# A nanobody against the UPF0122 protein FTV88_2031

A tryptophan on one of the target's helices marked the site, lying between a hydrophobic patch and a glutamate-rich C-terminal tail. The target was the UPF0122 protein FTV88_2031 from Eubacteriales, and the binder was a nanobody, numbered here sequentially along its chain. All structures and effects on binding were computed rather than measured.

Target: MVEESSLDKFNRMNLLIDFYGQLLTERQRQVLSLYYEDNLSLGEIAADFSVSRQAIFDLLKRAEKLLEGYEEKLGLVNRWQQERAKLIDMVKDMEDTLRQRDWSKMEDLVQSFSKAIEEGRE

Starting nanobody: EVQLVESGGGVVQPGRSLRLSCAASGFTFSSYRMHWVRQAPGKGLEWIGWINSGGSTDYNPSLKSLVTISRDDSTNTLYLQMNSLRAEDTAIYYCARVPRSFFSPGRWYWGKGTLVTVSS

Here is the predicted structure of the unmutated complex.
């Protein structure tokens, strides 16, 4: 079984790439994609680019540092995760409200949920 | 393909004003919230503000008195007006489009940036 923290790092890096990847150089994006999206090893990537494994490692490490720095300043991933967590909590409230068969409260919760989605779209 | 192209950067003297443009293509511009972000040499990113589809804006409190964001949906163009420029406003200025998907990570689209140098 893959360690949960290892899966969390890959998922986090893919989020950072989605949010900030276009701020990186083309080579940085390519190496990150091969490593985190396509699961190539450092050696395989090095062969593809005809450079040393150390060169790929250094490029990857620098690109990762840039992505984390962008997130430190803008917090866009953290904001998205917080908004997503709020929506999950709303679904839990709907489940409880459904068990109580409180249809008036259910209408209110659905309206709140719709508003939260529209605010994230604007 | 979604494209964002900033323009209007260059060398400008302190105290002057400058308007940057961001030409958008490949999507329904009028439906999206847009951001301006800048990065001074050797510094981290700094959020400037956003403008939504309805024209409402919000700004970084430290910059609010110095900047104005506007949009022209008929020309698919986003604008950043900057006044009373100072040396510390030297930066690469980026426009960005926010993804509309709320349940899955969506891609932010960034322009390549336009350099503004404030120098006497």
């Amino acid at each position: 079984m893959v360690e949960e923290s290892s899966l969390d790092k890959f998922n986090r890096m893919n989020l950072l790439i989605d949010f900030y990847g276009q701020l990186l150089t083309e080579r940085q994006r390519q190496v990150l994609s091969l490593y985190y999206e396509d699961n190539l090893s450092l050696g395989e990537i090095a062969a593809d680019f005809s450079v040393s494994r150390q060169a790929i490692f250094d490029l990857l490490k620098r690109a990762e540092k840039l992505l984390e720095g962008y997130e430190e300043k803008l917090g866009l991933v953290n904001r998205w995760q917080q908004e997503r967590a709020k929506l999950i909590d709303m679904v839990k409230d709907m489940e409880d409200t459904l068990r109580q068969r409180d249809w008036s409260k259910m209408e209110d919760l659905v309206q709140s949920f719709s508003k939260a989605i529209e605010e994230g779209r604007e | 393909e979604v494209q964002l192209v900033e323009s209007g950067g260059g060398v400008v003297q302190p105290g002057r004003s400058l308007r940057l443009s961001c030409a958008a293509s490949g999507f329904t511009f009028s439906s999206y919230r847009m951001h301006w972000v800048r990065q001074a040499p050797g510094k981290g990113l700094e959020w400037i503000g956003w403008i939504n589809s309805g024209g409402s804006t919000d700004y970084n409190p430290s910059l609010k008195s110095l900047v104005t964001i506007s949009r022209d949906d008929s020309t698919n163009t986003l604008y950043l007006q900057m006044n009373s420029l100072r040396a510390e406003d030297t930066a690469i200025y980026y426009c960005a489009r926010v993804p509309r998907s709320f349940f899955s990570p969506g891609r932010w689209y960034w322009g390549k940036g336009t350099l503004v140098t404030v120098s006497s």

The starting design served as the first baseline. Its CDR3 loop lay against target Trp80, while framework Leu45, Tyr94 and Trp110 covered the patch around target Leu23 and Leu74.

## S53Q/P99A

Binder Ser53 in CDR2 and Pro99 in CDR3 grazed target Glu122 and Gly120, respectively. Replacing both was predicted to be very harmful. The mutant could not be placed reliably, so its contacts offered no explanation.

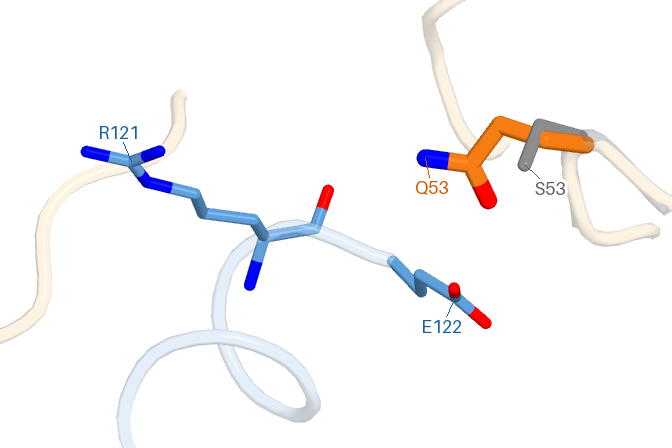
S53Q laid onto the earlier pose near target Arg121 and Glu122, with the old side chain gray, the new one orange and target residues blue. The close-ups each come from a single predicted structure, whose polar contacts are dashed; the text counts only contacts that most of the models share.

## W50K/G106I

Trp50 in CDR2 had no steady partner, and Gly106 in CDR3 brushed target Asp18 and Phe19. This pair was predicted to strengthen binding, and the mutant became the baseline. Ile106 packed against target Asp18, Phe19 and Trp80, plausibly filling space that glycine left open. Binder Arg107 gained a salt bridge to Asp18, and binder Phe102 replaced Pro105 against Trp80. Neither mutation was tested alone.

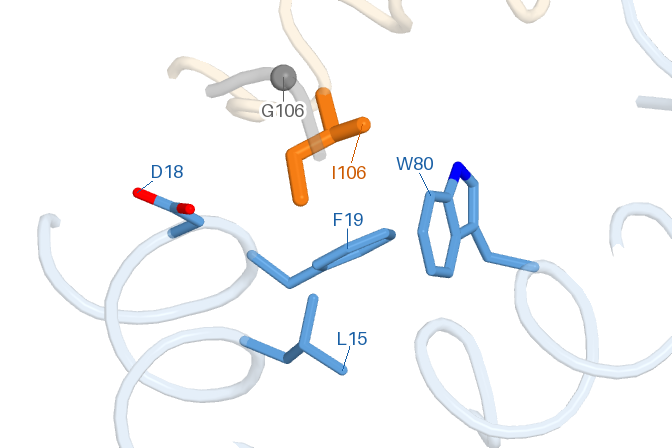
G106I beside target Asp18, Phe19 and Trp80.

## K50R/S101Y

Binder Lys50 lightly touched target Glu122, while Ser101 in CDR3 skimmed target Ile117 and Arg121. The mutations were predicted to be helpful and were carried into the baseline. Arg50 made no steady contact, but Tyr101 rested on target Glu118. Binder Asn52 and Ser53 also engaged the tail, the latter through a backbone hydrogen bond to target Gly120. A better-seated tail may explain the joint gain.

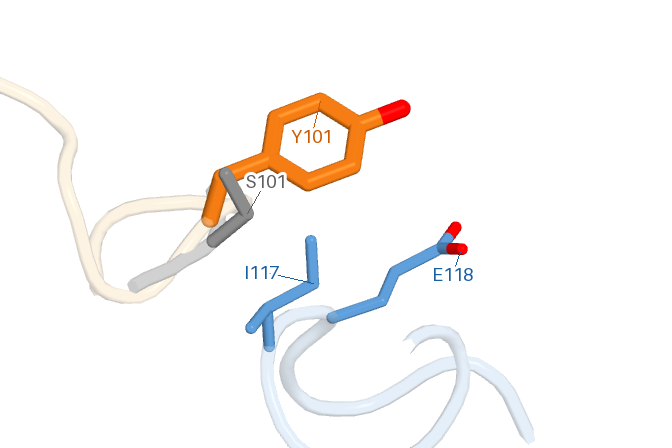
S101Y beside target Ile117 and Glu118.

## R33Y/F102Y

Arg33 in CDR1 formed a salt bridge with target Glu119, and Phe102 in CDR3 nestled among target Trp80, Glu83, Arg84, Leu87 and Ile117. Tyrosines at both positions were predicted to weaken binding. Tyr33 met target Glu122 instead, and Tyr102 kept only part of the pocket. Either the lost charge or the cost of burying a hydroxyl could have been responsible.

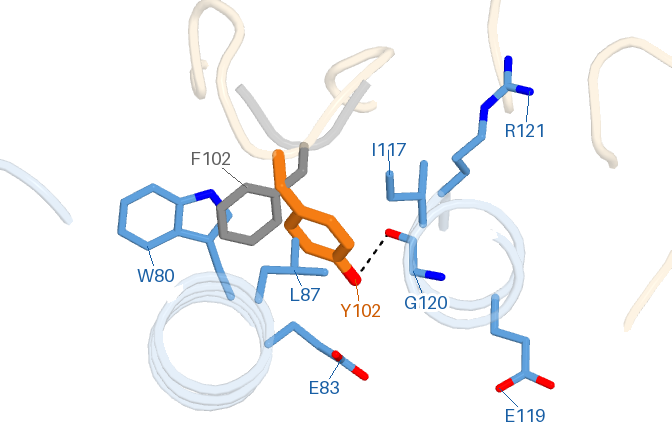
F102Y with target Trp80, Glu83, Leu87 and Ile117.

## N52D/R107Q

Asn52 in CDR2 lay against target Gly120 and Glu122, while Arg107 in CDR3 paired with target Asp18. Weaker binding was predicted for this mutant. Both new side chains made only glancing contact, and the salt bridge disappeared. Making the binder more negative probably suited this acidic surface poorly.

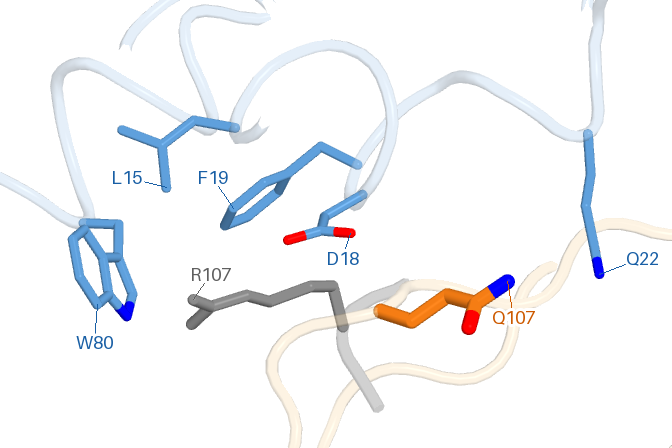
R107Q near target Asp18 and Gln22.

## R50K/F102Y

Binder Arg50 had no steady contact, whereas Phe102 filled the pocket by target Trp80. Together, the substitutions were predicted to weaken binding greatly. Lys50 approached target Arg121, and Tyr102 lost target Leu87 and Ile117. Charge repulsion may have compounded poorer hydrophobic packing.

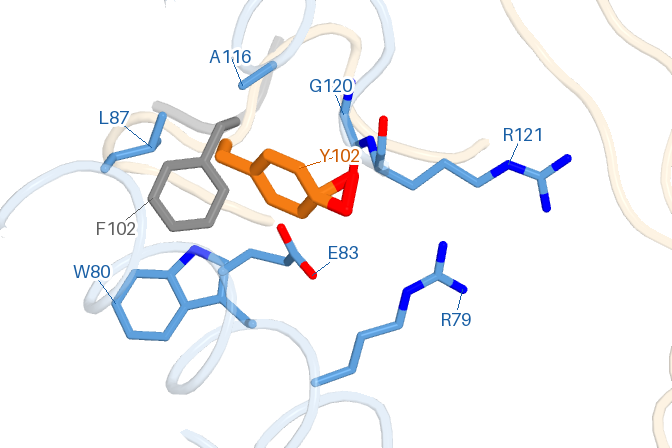
F102Y with target Trp80, Glu83 and Leu87.

## R33Y/S104E

Binder Arg33 paired with target Glu119, and Ser104 in CDR3 had no regular partner. The double mutation was predicted to be harmful. Tyr33 packed against target Glu119 and Gly120 but could form no salt bridge, while Glu104 found nothing to touch. CDR2 also lost contacts, suggesting that the bridge had helped position the tail.

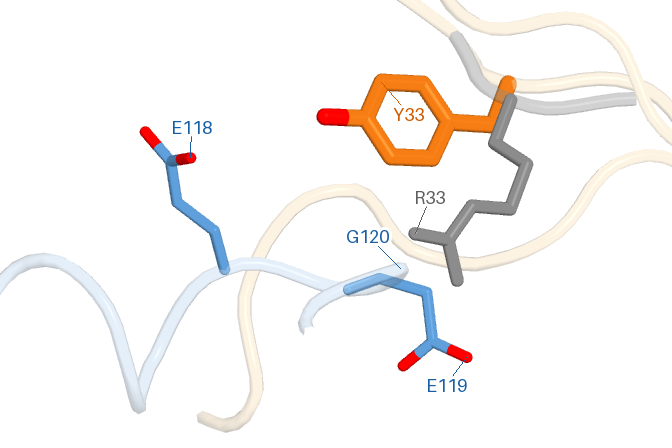
R33Y beside target Glu118, Glu119 and Gly120.

## F102E/R107I

Binder Phe102 occupied the target's Trp80 pocket, and binder Arg107 bridged to target Asp18. These changes were predicted to be severely harmful. Glu102 made no steady contact, and Ile107 scarcely reached Asp18. A carboxylate was probably ill suited to a largely hydrophobic pocket bordered by target Glu83.

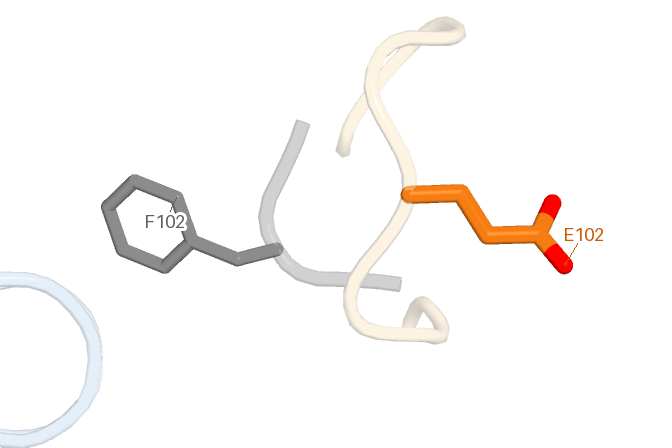
F102E with the old binder laid onto the new pose and no target residue close enough to draw.

## P99L/Y109F

In CDR3, Pro99 grazed target Glu119 and Tyr109 leaned on target Gln22. The pair was predicted to weaken binding. Phe109 preserved its contact, but Leu99 had none, and binder Arg33 lost its salt bridge. Proline's rigid ring may have shaped the loop for receiving the tail.

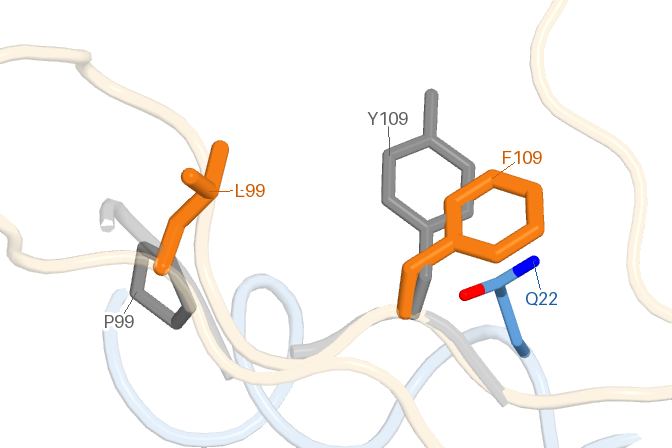
Y109F and P99L, shown with target Gln22.

## G54R/G55N

In CDR2, Gly54 shared a backbone hydrogen bond with target Arg121, and Gly55 had no steady contact. Adding side chains was predicted to weaken binding sharply. Neither new residue engaged the target, and neighbouring Asn52 and Ser53 lost tail contacts. This turn may need glycine's conformational freedom.

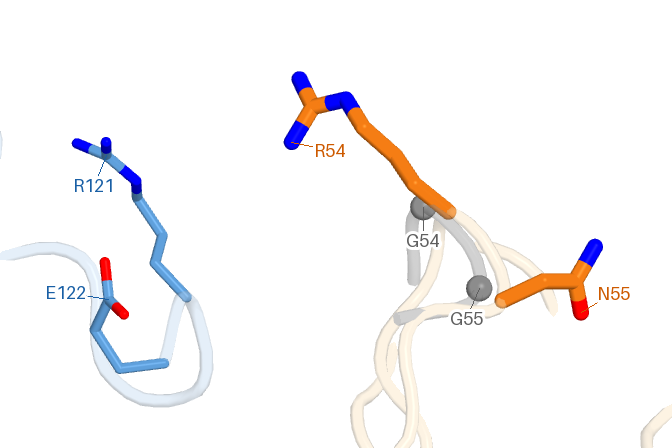
G54R and G55N near target Arg121 and Glu122.

## N52L/Y101L

Binder Asn52 touched target Gly120 and Glu122, and binder Tyr101 rested on target Glu118. Two leucines here were predicted to be harmful. The pose shifted, with Leu52 disengaged and Leu101 against target Trp80 and Leu87. Binder Arg50 gained a salt bridge to target Glu122, which apparently did not repay the bonds lost by binder Arg33 and Ser53.

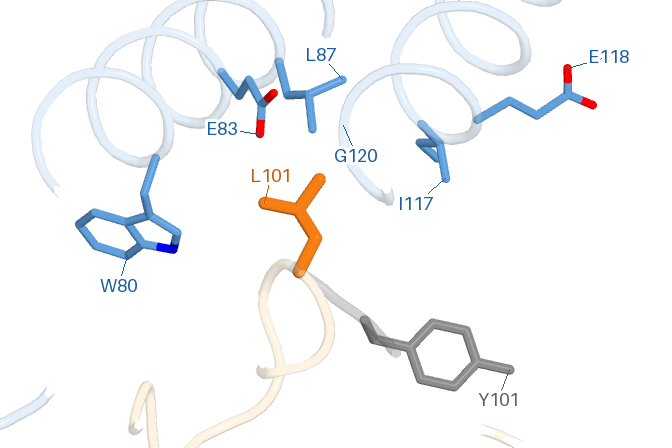
Y101L with target Trp80, Leu87 and Glu118.

## S53R/G54Q

Binder Ser53 and Gly54 were hydrogen-bonded to the target backbone at Gly120 and Arg121. Their replacement was predicted to weaken binding. Arg53 lay against the like-charged Arg121, and Gln54 only brushed the tail. Longer side chains probably hindered the close approach needed for backbone pairing.

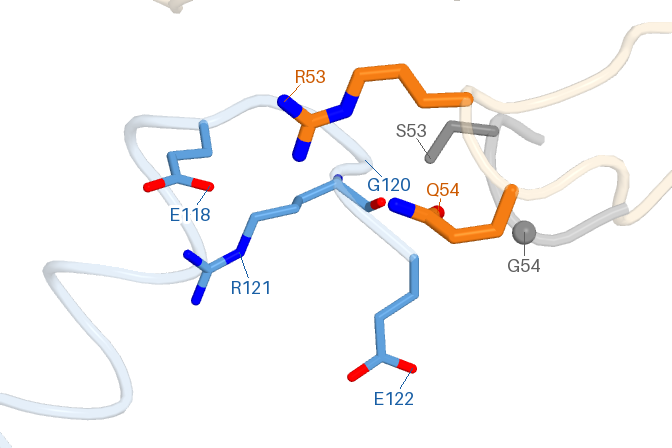
S53R and G54Q near target Gly120, Arg121 and Glu122.

## G54T/F102Y

Binder Gly54 bonded to the backbone of target Arg121, and binder Phe102 reached from target Trp80 to Ile117. A harmful effect was predicted. Thr54 lost contact, and Tyr102 retained only Trp80. A branched residue in the turn and a hydroxyl in the pocket may both have fitted poorly.

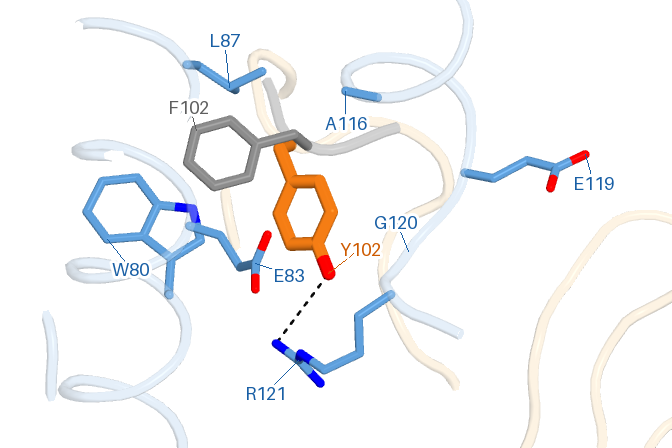
F102Y with target Trp80, Glu83 and Leu87.

## G54Y/F102T

The same two binder positions, at the tail and in the pocket, received tyrosine and threonine. Binding was predicted to weaken greatly. Tyr54 only grazed target Glu122, while Thr102 made hydrogen bonds to target Trp80, Ala116, Ile117 and Glu119. These apparently could not offset the loss of the aromatic ring and the CDR2 pairing.

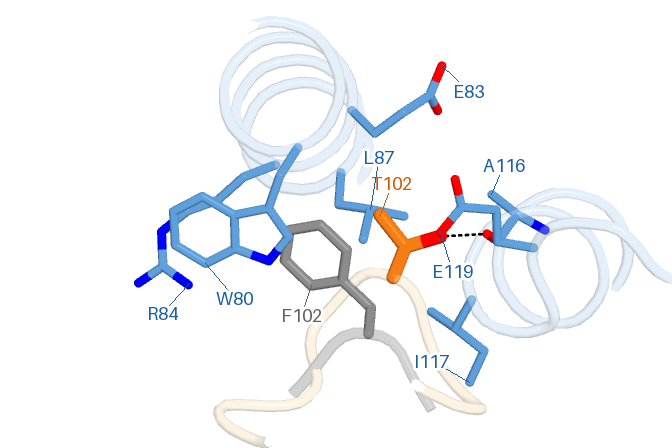
F102T among target Trp80, Leu87, Ala116, Ile117 and Glu119.

## F102Y/R107K

Binder Phe102 sat in the pocket, and Arg107 paired with target Asp18. These conservative mutations were predicted to be very harmful. Tyr102 hydrogen-bonded to target Arg79 but left Leu87, and Lys107 traded Asp18 for target Gln22. Positive charge alone seemed insufficient to preserve the salt bridge.

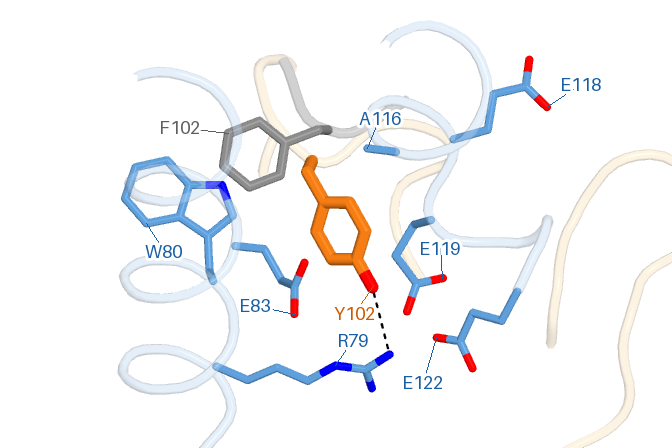
F102Y with target Arg79, Trp80 and Glu83.

## Y101W/R107F

Binder Tyr101 and Arg107 contacted target Glu118 and Asp18, respectively. The aromatic replacements were predicted to weaken binding severely. No reliable pose emerged, leaving the cause uncertain, although phenylalanine cannot form a salt bridge.

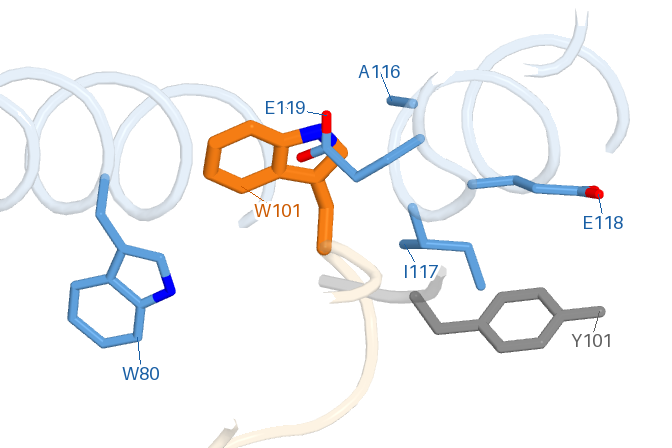
Y101W laid onto the earlier pose near target Ile117 and Glu118.

## R100K/Y101S

Arg100 in CDR3 formed a salt bridge with target Glu118 and a backbone hydrogen bond with target Glu119, while binder Tyr101 packed against Glu118. Shortening both side chains was predicted to be harmful. Lys100 lost steady contact, and Ser101 merely skimmed the target. The two original residues may have held Glu118 cooperatively.

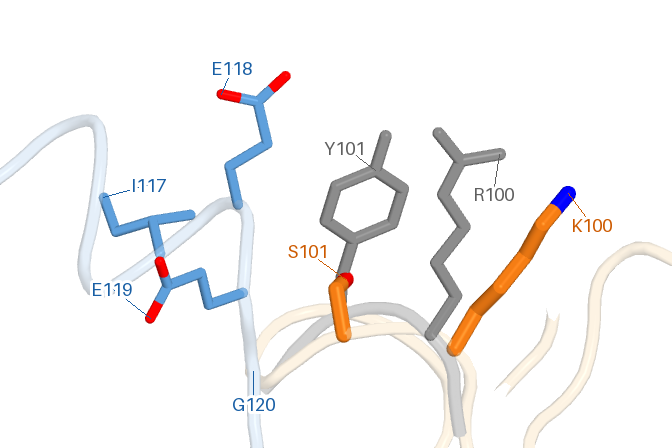
R100K and Y101S near target Ile117, Glu118 and Glu119.

## What the predictions favored

The best design was the K50R/S101Y mutant, which differed from the start by W50R/S101Y/G106I. It was predicted to bind much more strongly than the starting nanobody, with moderate confidence in the modelled interface.

Final nanobody: EVQLVESGGGVVQPGRSLRLSCAASGFTFSSYRMHWVRQAPGKGLEWIGRINSGGSTDYNPSLKSLVTISRDDSTNTLYLQMNSLRAEDTAIYYCARVPRYFFSPIRWYWGKGTLVTVSS

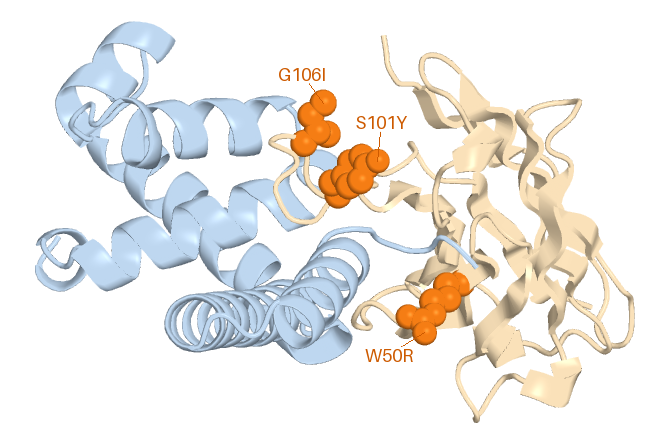
The final complex, with the target pale blue, the binder pale orange and the side chains that differ from the start as orange spheres.

Against the target's helices, the predictions favored hydrophobic binder residues: Phe102 in the Trp80 pocket, Phe103 beside it, and Leu45, Tyr94, Trp108 and Trp110 over the neighbouring patch. Of these, only Phe102 was varied. Binder Arg50 and Ile106 arrived in helpful pairs, but neither was a clear contact in the final model.

The target's acidic residues favored arginines, with binder positions 33, 100 and 107 facing Glu119, Glu118 and Asp18, respectively. The tail was further held by binder Tyr101 and the compact Asn52, Ser53 and Gly54 turn. Although every mutation was tested with a partner, the predictions consistently argued against replacing those arginines, even with lysine, enlarging the CDR2 turn, removing binder Pro99, or putting a polar group at binder position 102.